How can a small protein grip a surface where nonpolar side chains lie among histidines and charged groups? The site on this target, the ATP-binding protein of a Microbacterium dipeptide/oligopeptide/nickel ABC transporter, offers a loop rich in proline and leucine, flanked by more polar helices. Covering it means burying carbon without stranding polar atoms. All structures and outcomes here are computed, not measured.

Target: MPTPDGEIELVHDTSIRIGQGEVVGLAGESGSGKSMTASAVMGILPEGATASGRVLFEGRDLLNLSTRELNEVRGNRISIVFQDPTAALHPLLRIGTQITEHLIHHTGVSQKQAQARAIELLDLVRIRDPHQAITAYPHQFSGGMRQRAAIAIALACEPRLLIADEPTTALDVTVQAGILRLFDRLARETGVSMLFITHDLGVMSAIADRTYIFKDGTVVEHGPTNEILNTPSHEYTRALIASRAQSLAAQRTHRGGAR

Starting minibinder, 91 residues: MSTRRRAELPNGDVLEVEPLDDPRRPDWVRLRWRRAGRGRPHEFDVPADIEENIDHLAQDDEAARAFADALTALLENAPDPRWRALVRPAR

Predicted structure:
Amino acid sequence: MPTPDGEIELVHDTSIRIGQGEVVGLAGESGSGKSMTASAVMGILPEGATASGRVLFEGRDLLNLSTRELNEVRGNRISIVFQDPTAALHPLLRIGTQITEHLIHHTGVSQKQAQARAIELLDLVRIRDPHQAITAYPHQFSGGMRQRAAIAIALACEPRLLIADEPTTALDVTVQAGILRLFDRLARETGVSMLFITHDLGVMSAIADRTYIFKDGTVVEHGPTNEILNTPSHEYTRALIASRAQSLAAQRTHRGGAR
Amino acid sequence: MSTRRRAELPNGDVLEVEPLDDPRRPDWVRLRWRRAGRGRPHEFDVPADIEENIDHLAQDDEAARAFADALTALLENAPDPRWRALVRPAR
Repeated sequence: MPTPDGEIELVHDTSIRIGQGEVVGLAGESGSGKSMTASAVMGILPEGATASGRVLFEGRDLLNLSTRELNEVRGNRISIVFQDPTAALHPLLRIGTQITEHLIHHTGVSQKQAQARAIELLDLVRIRDPHQAITAYPHQFSGGMRQRAAIAIALACEPRLLIADEPTTALDVTVQAGILRLFDRLARETGVSMLFITHDLGVMSAIADRTYIFKDGTVVEHGPTNEILNTPSHEYTRALIASRAQSLAAQRTHRGGAR
Repeated sequence: MSTRRRAELPNGDVLEVEPLDDPRRPDWVRLRWRRAGRGRPHEFDVPADIEENIDHLAQDDEAARAFADALTALLENAPDPRWRALVRPAR
């Protein structure tokens, strides 16, 4: 992956627009380039990787920010929730400490203000007994609680854009539903804009206003989510939807209980 | 005599905590983490309140596994300079 002749373009000529208060979905199979788009916006692409195209939000192209501009928005105006919350939670610090240090670092509030806000954030993400939860270490949380804590950290500075990169894929099915309801509630109650990345079209239908379908690093179609799911125009999108129908049939067979 | 705590985790990892004799950081300790089947321990200088969890980790397999996974991710996926300061060999 050296020099310009050896560079690999992981996201090719992709243009995405995110409106204020809008939940935009990116869907596609693994390796389609959708997670690389999130990485490009956050300035954490692998060495030797490039991305082209535009991600438009609030009149700015997020892929065309200088290093200085990116550092000014990252963590404060734009936050990301990863599939595995391990990267977002420091294992040697209490949950409350991580939230308050993040708040003080980015916003300069006092320790007392940060502590009060941390309790509010844990309540916002529906972690039970927030006053006790602030003293816990990440390993004392369930996987669902760890993801809720990671979302709380991502929301701490009231970002304008929240990127959710496969945020439910590592969770049990019953826990996934709760996390999806949390994201839906946050979008509606706070008005935060979201870029929601998943391969699960059921998730997309539940939360996204508009959807972009990715294949091989490019967008093959996009539009209102209902139109994409009900009247897809691209063969890849139809195949992706058909694959979901097969997966749902398998789930019914595999499920043991009434519901 | 200095006091230290040691716990063997159910996965075979060993955690040791000892006072960090550093006047600049009086409420800090050195945590040593020796992974099962590995030679050199990883060392972290951390706030002393980590001591409250050491015995819990020794008695709960799920907690111990989650803790070890998180430390592994920290060592492998922490490009942030703040996180690198917590992983200091010889400190």

Edits always refer to the binder, and each design is built on and compared with the current lead, initially this sequence.

## Design 1: N77R

Binder loop residue N77 has no steady partner on the target. What does a longer, charged side chain do?

Prediction: Essentially no change, and the edit is dropped. The model cannot place this variant reliably, so no contacts can be assigned to the arginine.

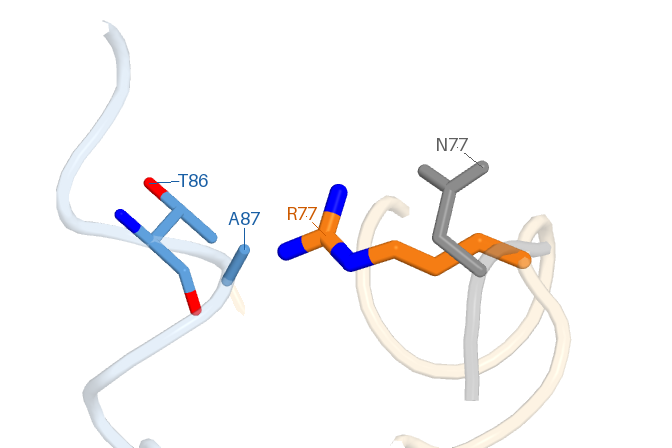
N77R near target T86 and A87, with the old side chain gray, the new one orange and target residues blue. In every panel, a dashed line is a polar contact in that particular model; a bond that most other predictions lack is treated as absent in the text.

## Design 2: I50T+W83Q

I50, in the binder's first helix, lies against target Y137 and makes a backbone hydrogen bond to it, while loop residue W83 rests on target H90. What if both become smaller and polar?

Prediction: The calculation is indifferent, and the lead stands. The binder shifts, with T50 only grazing target L92 and Y137, and Q83 grazing target A87. A new hydrogen bond from binder N53 to target H139 may offset the lost packing.

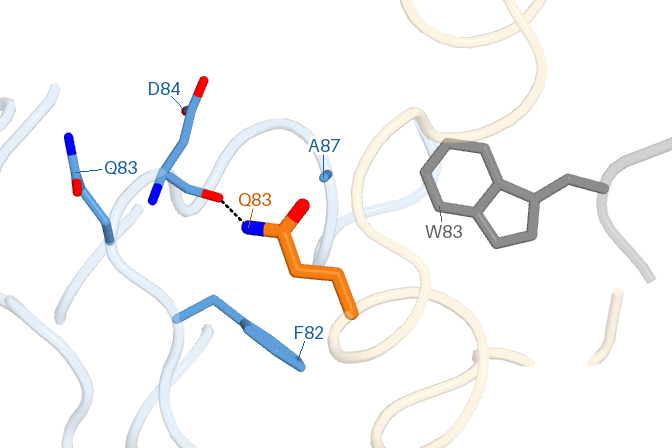
W83Q near target F82, Q83, D84 and A87, with the old binder overlaid on the new pose.

## Design 3: L74Q+W83F

L74, in the binder's second helix, touches target P91, and W83 touches target H90. How do an amide and a smaller ring fare?

Prediction: A large predicted gain makes this the current lead. Q74 meets target H90 and P91, while F83 nestles among H90, L93, Q98 and E101. Binder H56, F67 and R82 also gain contacts. The compact ring may fit better than tryptophan, though neither edit is tested alone.

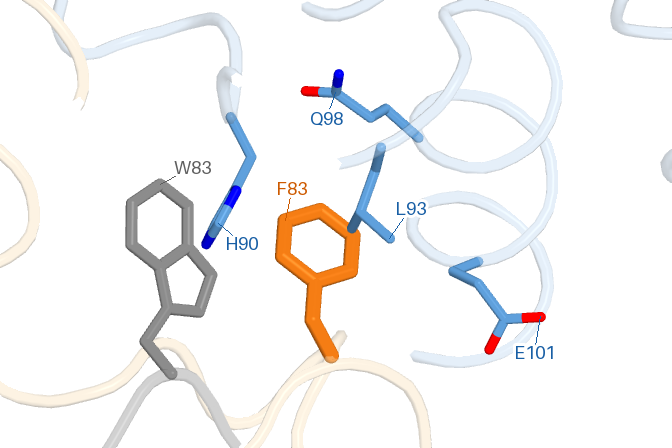
W83F with target H90, L93, Q98 and E101, the old binder overlaid on the new pose.

## Design 4: L31D+F67L

Binder L31, on a strand, contacts target L92, and F67, on the second helix, covers target P91 and L92. What follows from an acid and a smaller hydrophobe here?

Prediction: The modelled interface deteriorates sharply, so both edits are discarded. No dependable pose emerges. Burying a carboxylate against leucine is probably costly, but losing the ring may contribute too.

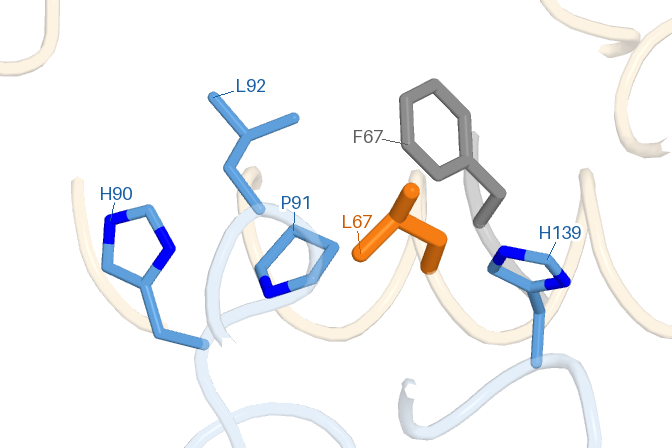
F67L with target H90, P91, L92 and H139, the variant overlaid on the earlier pose.

## Design 5: F44M+A70G

The binder's strand residue F44 leans on target L92, and its helical A70 on target P91. Does trimming them matter?

Prediction: The result is about level, leaving the lead unchanged. M44 still reaches L92, G70 merely brushes target T86 and P91, and binder H56 leaves target H139. A flexible hydrophobe seems able to stand in for this ring.

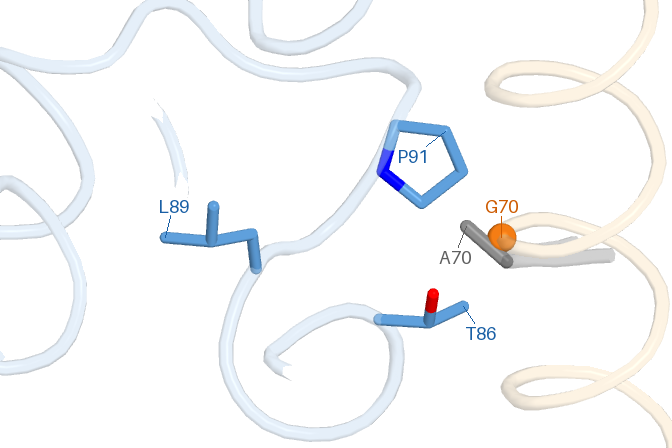
A70G beside target T86, L89 and P91.

## Design 6: L86K

Binder loop residue L86 sits against target L93 and E101. How does lysine compare, with that glutamate nearby?

Prediction: The edit is expected to hurt badly and is not kept. K86 finds no lasting partner. The pose shifts, and binder R82 leaves target H102 and H105 for the like-charged target R74. Leucine's nonpolar contact probably helps hold this loop in place.

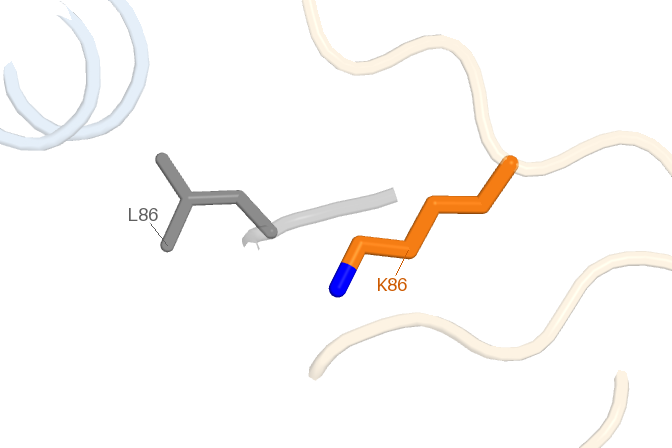
L86K, with the old binder overlaid on the new pose and no target residue close enough to draw.

## Design 7: I50E

In the current lead, I50 touches target L92 and Y137, with a backbone hydrogen bond to the latter. What does glutamate do here?

Prediction: A large predicted loss, so isoleucine stays. E50 scarcely reaches either residue, and binder D49 loses touch with target R94. Threonine also made little contact yet was tolerated in design 2, albeit with another edit on an earlier lead. Charge beside a nonpolar surface may therefore matter more than lost packing.

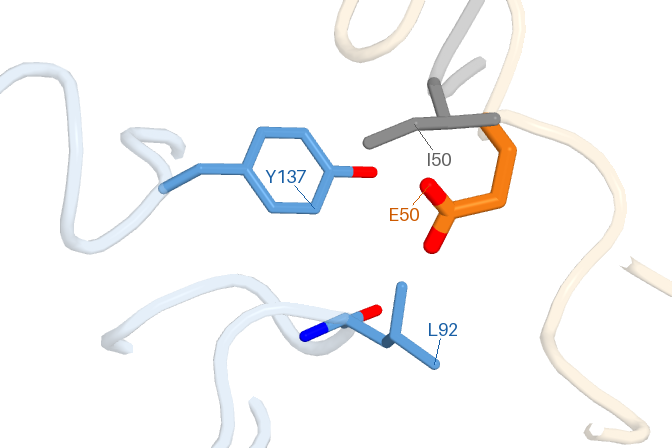
I50E next to target L92 and Y137.

## Design 8: R82F

The binder's loop residue R82 hydrogen-bonds to target H102 and lies along H102 and H105. Is an aromatic ring a good exchange?

Prediction: It is disfavored by the calculation, and arginine remains. F82 moves to target I153 as the binder shifts. Binder P47 and A85 gain contacts, but F83 leaves target L93 and I50 loses its backbone bond. Arginine's hydrogen bond, which phenylalanine cannot make, likely helps set the pose.

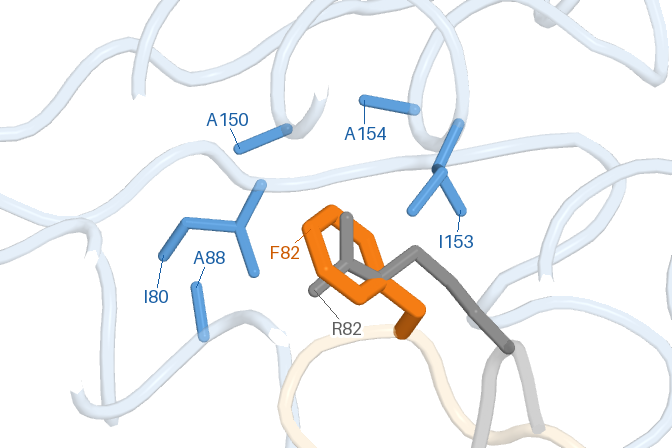
R82F among target I80, A88, A150, I153 and A154, with the old binder overlaid on the new pose.

## Design 9: N53Y+P81K

N53, in the binder's first helix, contacts target Y137 and H139 and hydrogen-bonds to Q140. Binder loop residue P81 just skims target H105. What happens when both grow?

Prediction: The pair is strongly disfavored and set aside. The binder's placement becomes uncertain, so contacts offer no explanation. Tyrosine may crowd a polar niche, or removing proline may loosen the loop.

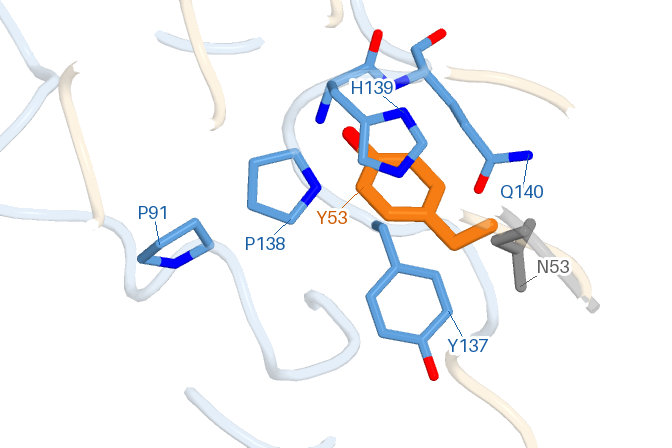
N53Y with target P91, Y137, P138, H139 and Q140, the variant overlaid on the earlier pose.

## Design 10: L31F+N77R

Binder L31 contacts target L92, while N77 has no steady partner. What do a ring and an arginine do together?

Prediction: The modelled interface improves, and both edits enter the current lead. F31 keeps the L92 contact, and R77 hydrogen-bonds to the backbone of target A87, although binder I50 loses its backbone bond. Fuller coverage of L92 or the new bond could be responsible. N77R alone was neutral, but on a different lead, so the credit cannot be assigned.

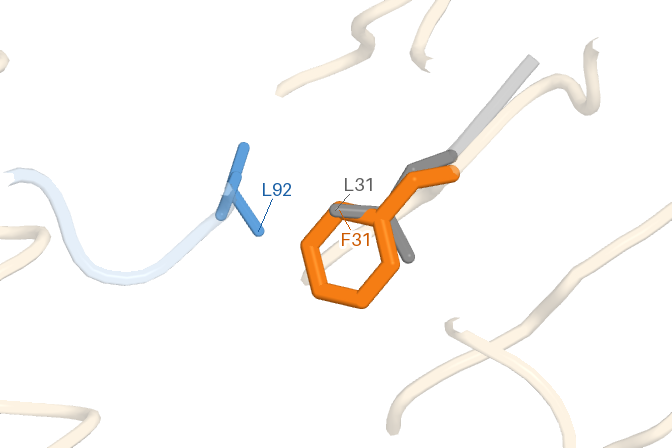
L31F against target L92.

## Design 11: L71S

From the binder's second helix, L71 covers target P91 and L92. How does a small hydroxyl side chain compare?

Prediction: The calculation strongly disfavors it, so leucine is retained. No trustworthy pose is found. Serine probably leaves a gap over the nonpolar loop and may also weaken the helix.

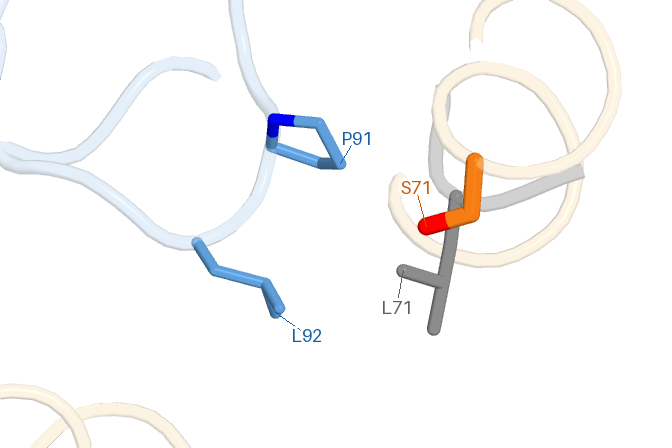
L71S near target P91 and L92.

## Design 12: L57N+R82Y

L57, in the binder's first helix, touches target H139, and R82 engages target H102 and H105. What do asparagine and tyrosine bring?

Prediction: A steep predicted loss leaves the lead as it is. In a shifted pose, N57 has no steady contact, and Y82 touches H102 without the hydrogen bond. Binder N53 loses its bond to H139, and A63 and F67 also leave that histidine. Both edits may contribute, and the result fits a preference for arginine at 82.

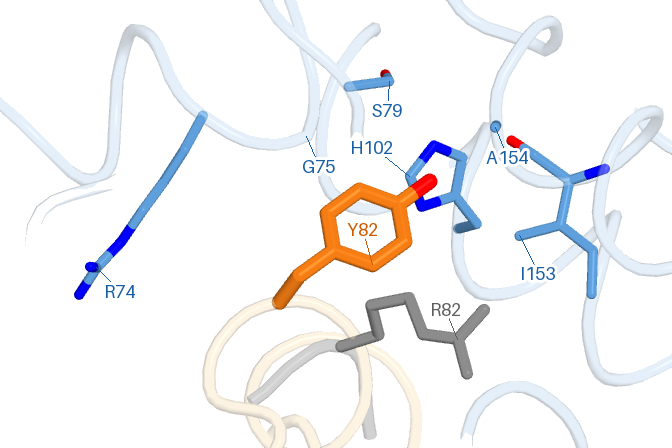
R82Y with target R74, G75, S79, H102, I153 and A154, the old binder overlaid on the new pose.

## Design 13: F67L

Binder F67 now spans target P91, L92 and H139. What does leucine do as the only edit?

Prediction: It is expected to hurt, and phenylalanine stays. L67 keeps P91 and H139 but misses L92. Binder I50 regains its backbone bond, while R77 loses its own bond to target A87 and A70 leaves target T86. The ring's breadth seems necessary to bridge this patch, which may explain part of design 4.

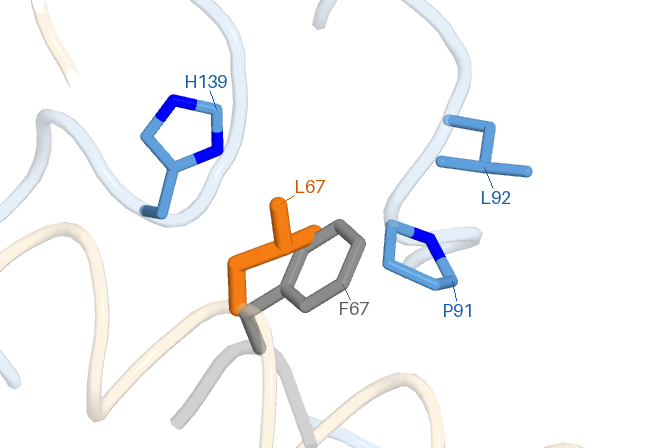
F67L beside target P91, L92 and H139.

## Design 14: A66W

A66, on the binder's second helix, lies at the edge of contact with target T86 and R146. What comes of a much bulkier residue?

Prediction: The edit is expected to help and is carried forward. W66 hydrogen-bonds to T86 and fits among target L89, P91, P138, H139 and R146. Binder F67 gives up H139, and A70 gives up T86. The indole apparently fills a hollow that alanine left empty, with a partner for its NH.

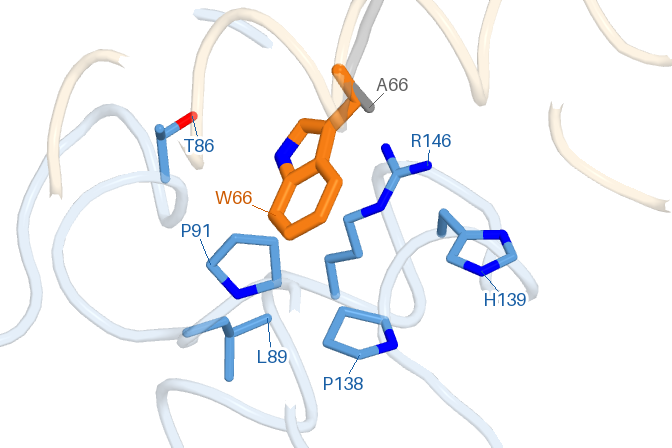
W66 replacing alanine among target T86, L89, P91, P138, H139 and R146.

## What this target wants

The best design overall is design 14, which carries L31F+A66W+L74Q+N77R+W83F. Its modelled interface is confident and greatly improved over the start.

Final sequence: MSTRRRAELPNGDVLEVEPLDDPRRPDWVRFRWRRAGRGRPHEFDVPADIEENIDHLAQDDEAARWFADALTAQLERAPDPRFRALVRPAR

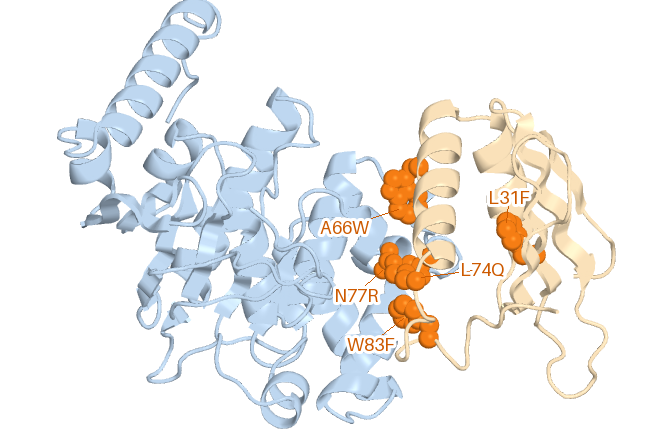
The final complex, with the target pale blue, the binder pale orange and side chains that differ from the start as orange spheres.

The predictions favor a nonpolar cover over target P91 and L92, built from binder positions 31, 44, 50, 67 and 71. Phenylalanine is preferred to leucine at 67, and leucine to serine at 71, while 44 appears to accept methionine. Beside this patch, tryptophan at 66 fills the space between target T86 and H139. Binder F83, favored together with Q74, covers target H90 and L93, and position 86 is better served by leucine than by lysine.

Around the edge, the predictions favor polar side chains with definite partners: binder R82 with target H102 and, less certainly, N53 with H139 and R77 with the A87 backbone. They argue against charges at 50, 86 and probably 31, against shrinking 67 or 71, and against trading the arginine at 82 for an aromatic ring.